A nanobody against a DUF465 protein, replacement by replacement

The starting design is a nanobody that lies across the helices of a DUF465 domain-containing protein from an Acidobacteriota bacterium. All structures and outcomes here come from computation, and none has been measured in an experiment.

Target: MVPFRPGTPHQHCQADTARQGGGMATETQQLKNHLLQTDHGFRQLVEQHQELDTRLQVLAHQNYLSEMEQTEEVTLKKQKLQLKDQIQGILRRHRDPQTA

Starting nanobody: QVQLVESGGSLVQPGGSLRLSCAASGRISSSNTRGWFRQAPGKEREFVAAIRGSDGSTNYADSAKGRFTLSRDNTKNTVYLQMNSLKPDDTAVYYCAAATDSDLSTSEDDYYYWGQGTQVTVSS

Backbone model:
Amino acid sequence: MVPFRPGTPHQHCQADTARQGGGMATETQQLKNHLLQTDHGFRQLVEQHQELDTRLQVLAHQNYLSEMEQTEEVTLKKQKLQLKDQIQGILRRHRDPQTA
Amino acid sequence: QVQLVESGGSLVQPGGSLRLSCAASGRISSSNTRGWFRQAPGKEREFVAAIRGSDGSTNYADSAKGRFTLSRDNTKNTVYLQMNSLKPDDTAVYYCAAATDSDLSTSEDDYYYWGQGTQVTVSS
């Protein structure tokens, strides 16, 4: 499905969805789905992000954290952010490969 | 292959009810957040509701509160959206999406797995 393909949008102003904080509804969605199916590196980053979050959920549901677990929590939050930045960088490069 | 498959979209009369399903296959974790977004013709896609798979916590857009209810069946990795008191303004394509985390985010940027969408039409 390619919902952001307005063919010939001559009759009125195109919605400026590319600049929304929620992202492009259809082009970005299609790119994510495509990369998940075809790009092993992208898929690994997304899966790693998911794995880190799973561990963070375990820590978040404990009544208390040991000193070691507190250090782990900080480390995982940083790694998760780094993975998200990498994922977003890949998406940006695919939308505008001249900027790479 | 990892896929989200929505089902249950239909034509209903105003005031009617409809139940949408979103089944995940592959490596989409049942503990992560699953969200519903919708897009009416000519409008921007908007957040409808999200549920955290691990504990069932929910976040609803104002337009959905009191009328829509999320539930989940983690053994089937499936999320349901029960829509009651439907209005013509609810007419849209409804998309299921899965996040890679457990934040109940309203931002599309936090959702990486997306379904193809299911059409809901509320009309006489």

Residues are numbered sequentially along each chain, without an antibody numbering scheme. The binder's CDR1 loop meets target E47, Q50 and D53, while CDR2 reaches target Q57. CDR3 runs from target H49 and D53 across to K32, L36, V46 and I87, and the framework rests against target A25 and Q29. Each variant is compared with the baseline, the best design up to that point, and every replacement is in the binder.

T100->S, in CDR3, leaves predicted affinity about the same. Threonine hydrogen-bonds to target H49 and rests against H49 and Q50. Serine, a methyl group smaller, gives up the packing but keeps the hydrogen bond, which may be the more useful contact. The baseline keeps threonine.

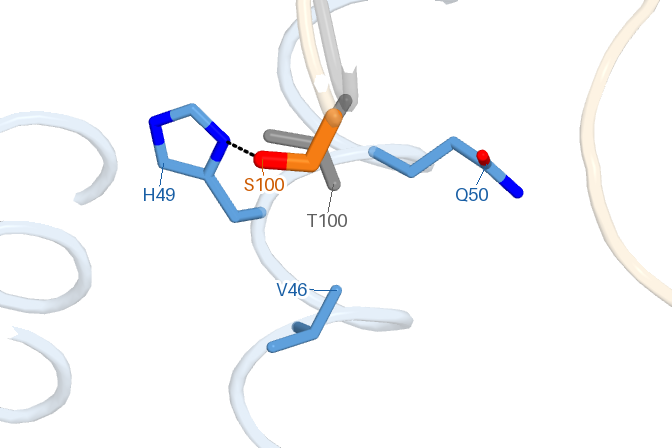
T100->S near target V46, H49 and Q50, with the old side chain gray, the new one orange and target residues blue. Only one of the repeated predictions is pictured each time, with dashes for its possible hydrogen bonds; the text follows the consensus of the predictions, so the two can differ.

S31->G, in CDR1, makes no appreciable difference to predicted binding. Serine only grazes target T54 and glycine has no stable contact, so there seems little to lose. Serine stays.

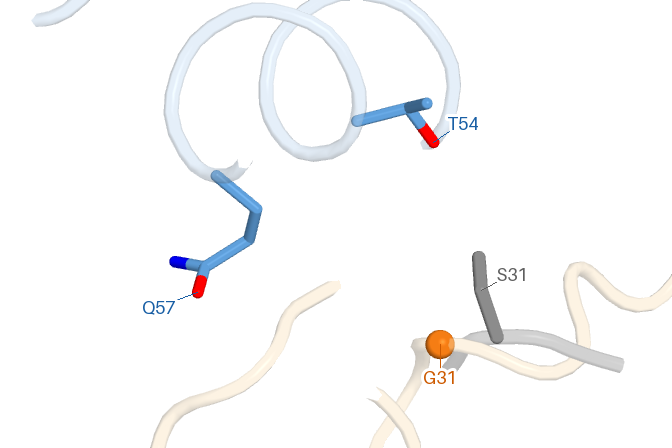
S31->G near target T54 and Q57.

R27->G in CDR1, with D109->I and Y113->Q in CDR3, gives a predicted loss and is dropped. In the baseline, R27 forms a salt bridge with target E47 and a backbone hydrogen bond with Q50, D109 brushes target K32 and Q88, and Y113 lies against target L36 and V46. The variant cannot be placed reliably. Removing the charge pair or the aromatic ring could each hurt, but the effects cannot be separated.

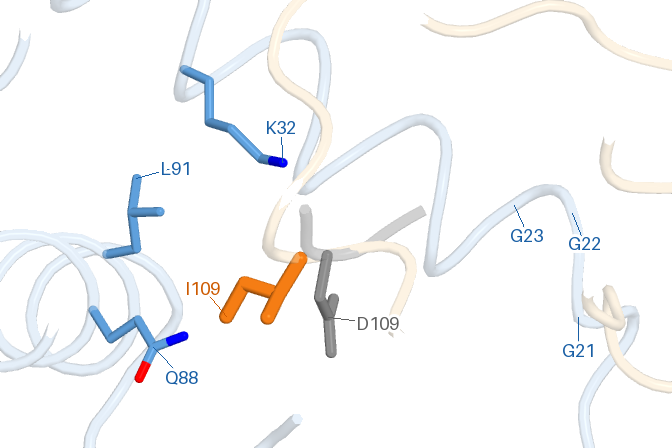
D109->I near target G21, G22, G23, K32, Q88 and L91.

With E108->Y, in CDR3, predicted affinity holds level. The backbone hydrogen bond to target K32 survives, and the ring adds packing against target A25 and T28. Binder S29 meanwhile loses its backbone hydrogen bond to target Q50, perhaps offsetting the addition. The baseline is unchanged.

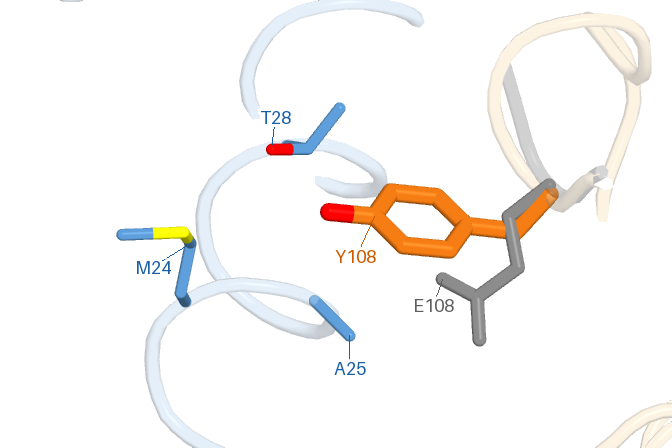
E108->Y near target M24, A25 and T28, with the old binder superimposed on the new pose.

Y113->W, in CDR3, is neutral for predicted binding and is not kept. Tryptophan covers target L36 and V46 just as tyrosine does, so this nonpolar patch appears to accept either ring.

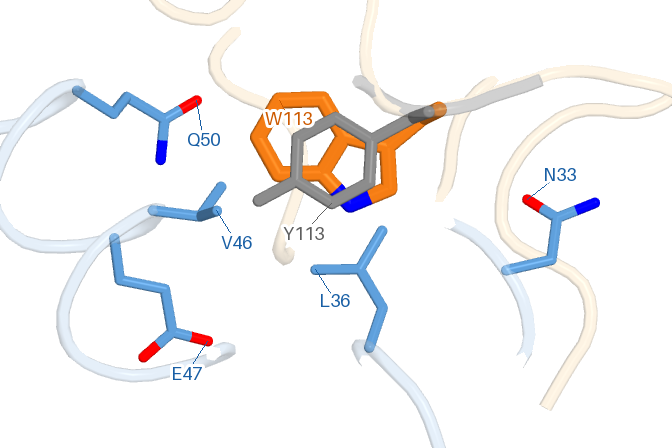
Y113->W near target N33, L36, V46, E47 and Q50.

Y112->Q, in CDR3, leaves predicted affinity roughly where it was. Tyrosine nestles against target K32, V46 and I87 and hydrogen-bonds to Q88, whereas glutamine hydrogen-bonds to target N33. The nanobody also adopts a different pose, so the tie says little about whether the ring is dispensable in the original one. Tyrosine stays.

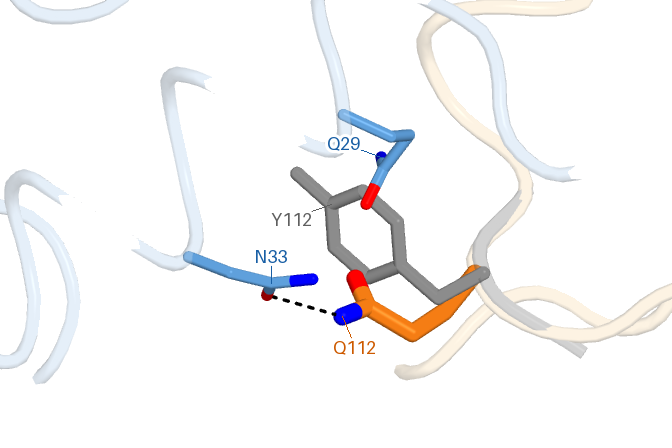
Y112->Q near target Q29 and N33, with the old binder superimposed on the new pose.

T100->L, in CDR3, decreases predicted affinity and is set aside. No dependable pose emerges. Leucine lacks the hydroxyl that threonine and serine can offer target H49, and it is bulkier, so this site probably prefers something small and polar.

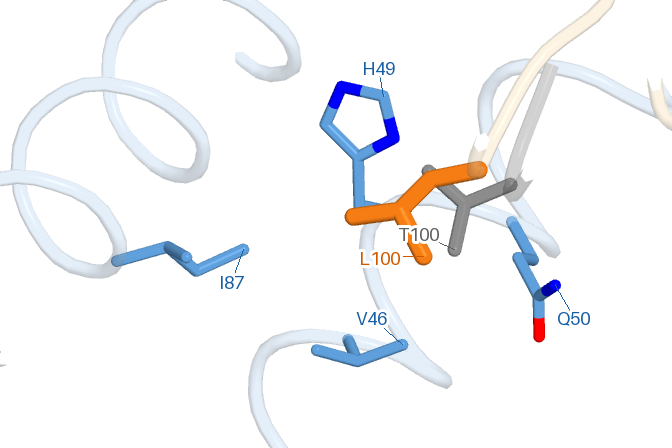
T100->L near target V46, H49, Q50 and I87.

Y113->E, in CDR3, brings a large predicted loss and is discarded. The binding geometry becomes uncertain. A plausible reason is that glutamate trades the ring covering target L36 and V46 for a negative charge, poorly suited to nonpolar surroundings and close to target E47.

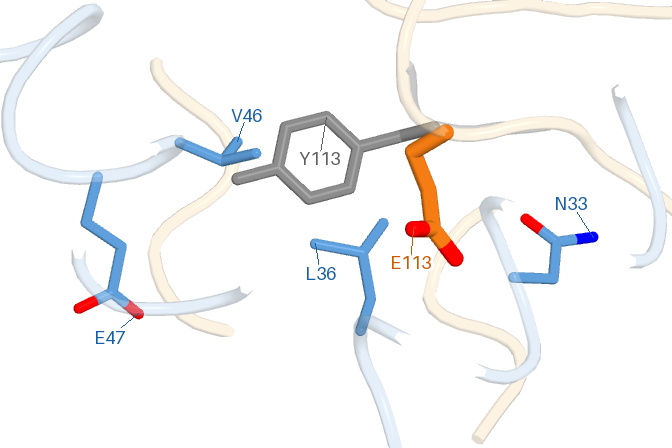
Y113->E near target N33, L36, V46 and E47, with the variant superimposed on the earlier pose.

N32->V, in CDR1, gives a predicted gain and enters the baseline. Asparagine hydrogen-bonds to target D53, while valine makes only glancing contact with Q50 and D53. New hydrogen bonds appear elsewhere, from binder S31 to target T54 and from the backbones of binder T100 and D109 to target H49 and K32, respectively. Valine may help indirectly, by changing how the loops settle.

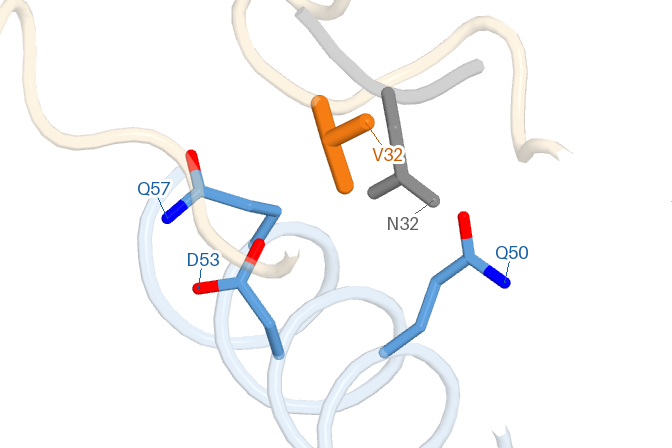
N32->V near target Q50, D53 and Q57.

Y111->P, in CDR3, sharply decreases predicted affinity and is not kept. Tyrosine engages target K32 through a backbone hydrogen bond, and with proline the nanobody has no trustworthy placement. Proline restricts the backbone and lacks an amide hydrogen, so it probably distorts this stretch of the loop.

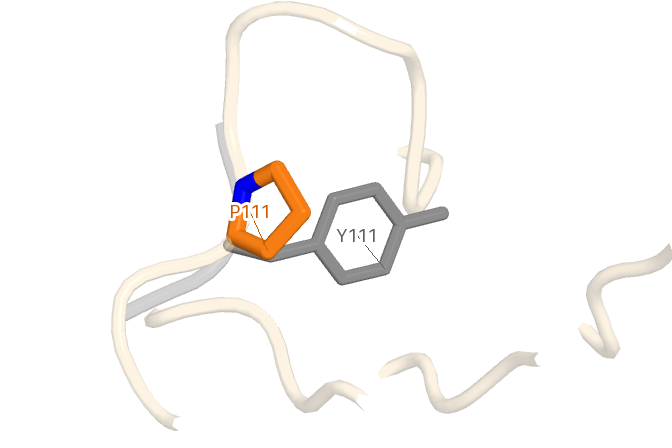
Y111->P, with the variant superimposed on the earlier pose and no target residue close enough to draw.

V32->I, in CDR1, produces no clear change in predicted binding. The longer side chain presses against target Q50, which valine only skims. The pose shifts, with binder Y113 gaining a hydrogen bond to Q50 and binder R27 losing its salt bridge to target E47. These changes may cancel, and valine remains.

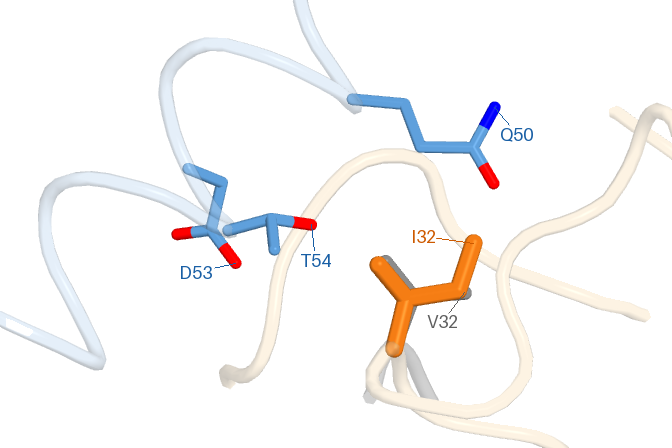
V32->I near target Q50, D53 and T54.

S54->R in CDR2, with D101->I and S107->G in CDR3, decreases predicted affinity and is dropped. Arginine gives up serine's hydrogen bond and packing with target Q57, retaining only a light touch. Isoleucine keeps aspartate's contact with target D53 but not with H49, and position 107 has no stable contact either way. Hydrogen bonds from binder R27, S31 and T100 also vanish. A loosened grip on this helix could explain the loss, though no single replacement can be blamed.

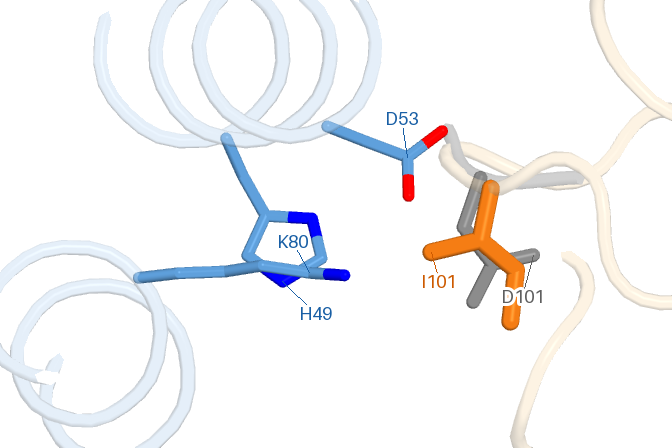
D101->I near target H49, D53 and K80.

S105->A, in CDR3, leaves predicted affinity essentially unchanged. Neither side chain holds a lasting contact with the target, and a new salt bridge from binder D101 to target K80 brings no evident benefit. Serine stays.

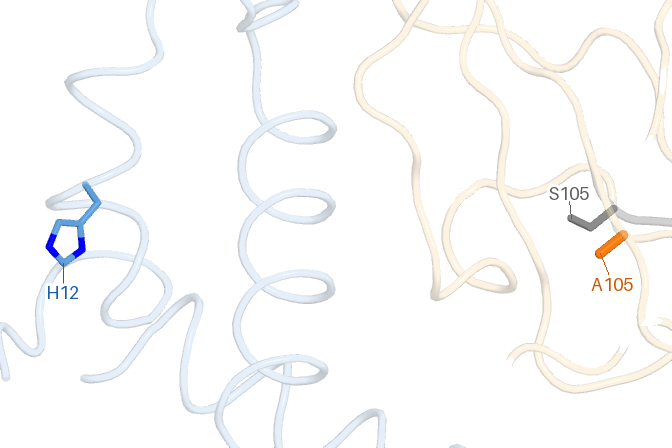
S105->A near target H12.

Y113->W, now on the baseline carrying V32, increases predicted affinity and is carried forward. The ring still covers target L36 and V46, while binder V32 settles against target Q50 and framework R45 gains a hydrogen bond to target T26. Because this replacement is neutral in the starting design, its benefit seems to depend on how the rest of the nanobody sits.

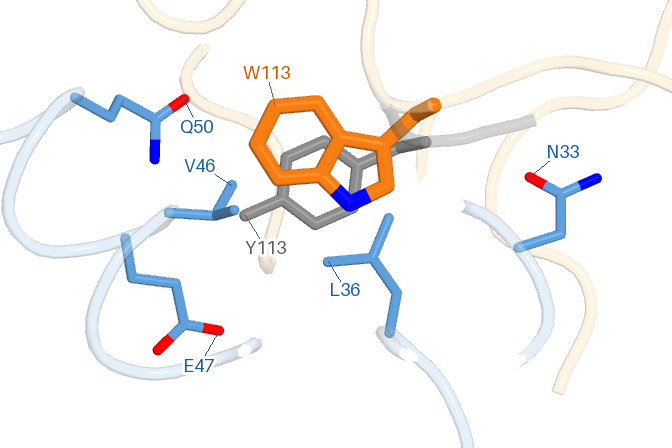
Y113->W near target N33, L36, V46, E47 and Q50.

T100->S, now alongside V32 and W113, yields a predicted gain and joins the baseline. Threonine here touches target V46 and H49 and hydrogen-bonds to H49. Serine loses V46 but keeps the H49 contacts, adding backbone hydrogen bonds to H49 and to the backbone of target Q50. The smaller side chain may let the loop sit closer to the helix, an advantage not seen in the starting design.

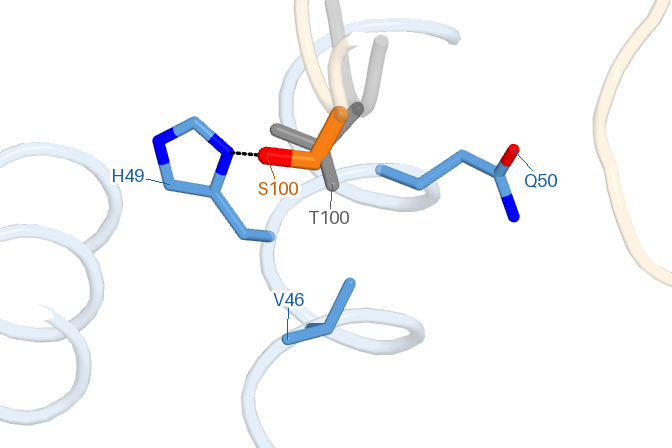
T100->S near target V46, H49 and Q50.

I28->L, in CDR1, causes a large predicted loss and is rejected. Both isomers make only slight contact with target Q50. Binder S100 loses its packing against target H49 and binder D101 gains a salt bridge to target K80, but these changes do not explain so large a drop. Isoleucine's branching may help shape the loop.

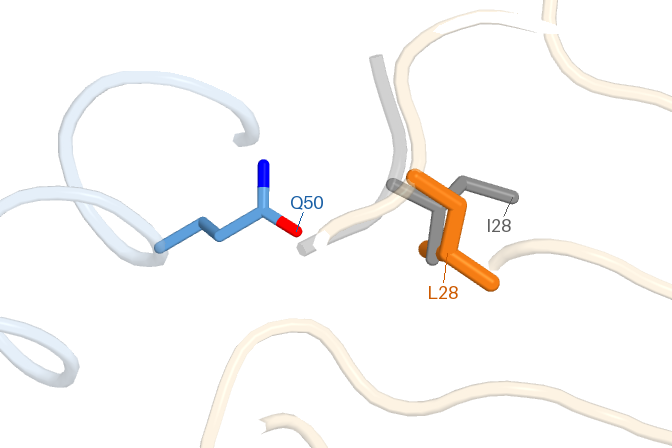
I28->L near target Q50.

S31->T in CDR1, S54->Y in CDR2 and E108->Y in CDR3 together increase predicted affinity, and all are carried forward. T31 keeps the hydrogen bond to target T54 and adds packing. Y54 trades a hydrogen bond to target Q57 for broad contact with Q57, V58 and H61. Y108 loses the backbone hydrogen bond to target K32 but lies against A25 and T28. Binder D109 also gains a salt bridge to target R95, and framework Q39 a hydrogen bond to the backbone of target G22. Wider coverage probably helps, but the credit belongs to the set, and E108->Y alone is neutral in the starting design.

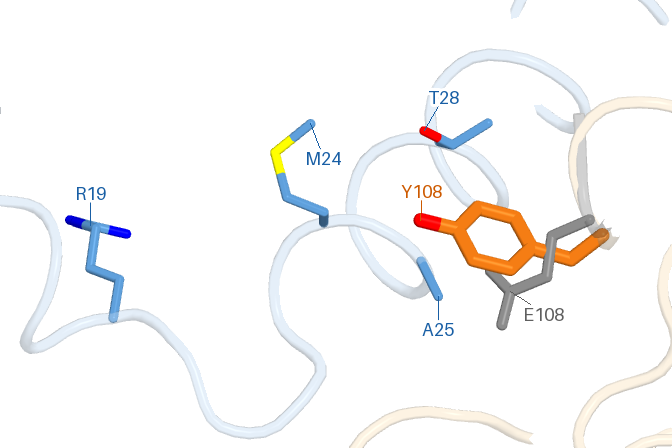
E108->Y near target R19, M24, A25 and T28.

S102->H, in CDR3, has no net effect on predicted affinity. Histidine keeps the hydrogen bonds to target D53 and the contact with Q57, and adds packing against target D53 and T54. Nearby, binder T31 loses its hydrogen bond to target T54 and binder S100 its backbone pairing with target Q50, which may cancel the benefit. Serine stays.

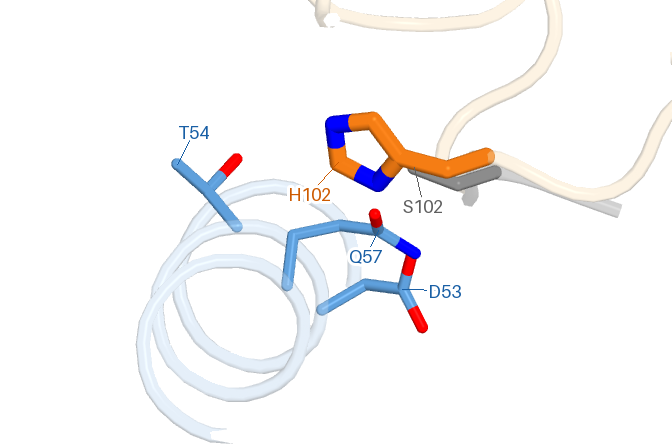
S102->H near target D53, T54 and Q57.

The best design overall combines S31->T, N32->V, S54->Y, T100->S, E108->Y and Y113->W. It shows a large predicted gain over the start, and its interface is modelled with confidence.

Final nanobody: QVQLVESGGSLVQPGGSLRLSCAASGRISSTVTRGWFRQAPGKEREFVAAIRGYDGSTNYADSAKGRFTLSRDNTKNTVYLQMNSLKPDDTAVYYCAAASDSDLSTSYDDYYWWGQGTQVTVSS

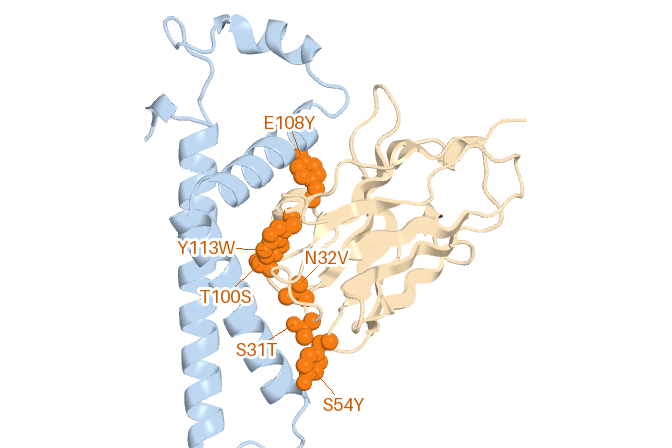
The whole final complex, with the target pale blue, the binder pale orange and side chains that differ from the start as orange spheres.

Against this target, the predictions favor a binder that hydrogen-bonds along the helix bearing H49, Q50 and D53 and covers the nonpolar patch at L36 and V46. That means a small hydroxyl side chain at binder position 100, a hydrogen-bonding one at 102 and an aromatic ring at 113, with S100 and W113 pulling ahead only once other replacements are present. Binder position 32 suits valine or isoleucine. The favored pose also pairs binder R27 with target E47, sets binder Y112 against target V46 and I87, and holds target K32 through the CDR3 backbone. Binder T31, Y54 and Y108 widen the interface and are supported as a group. The predictions argue against leucine at binder positions 28 and 100, proline at 111 and glutamate at 113, and they show little reward for new contacts that come at the expense of existing ones.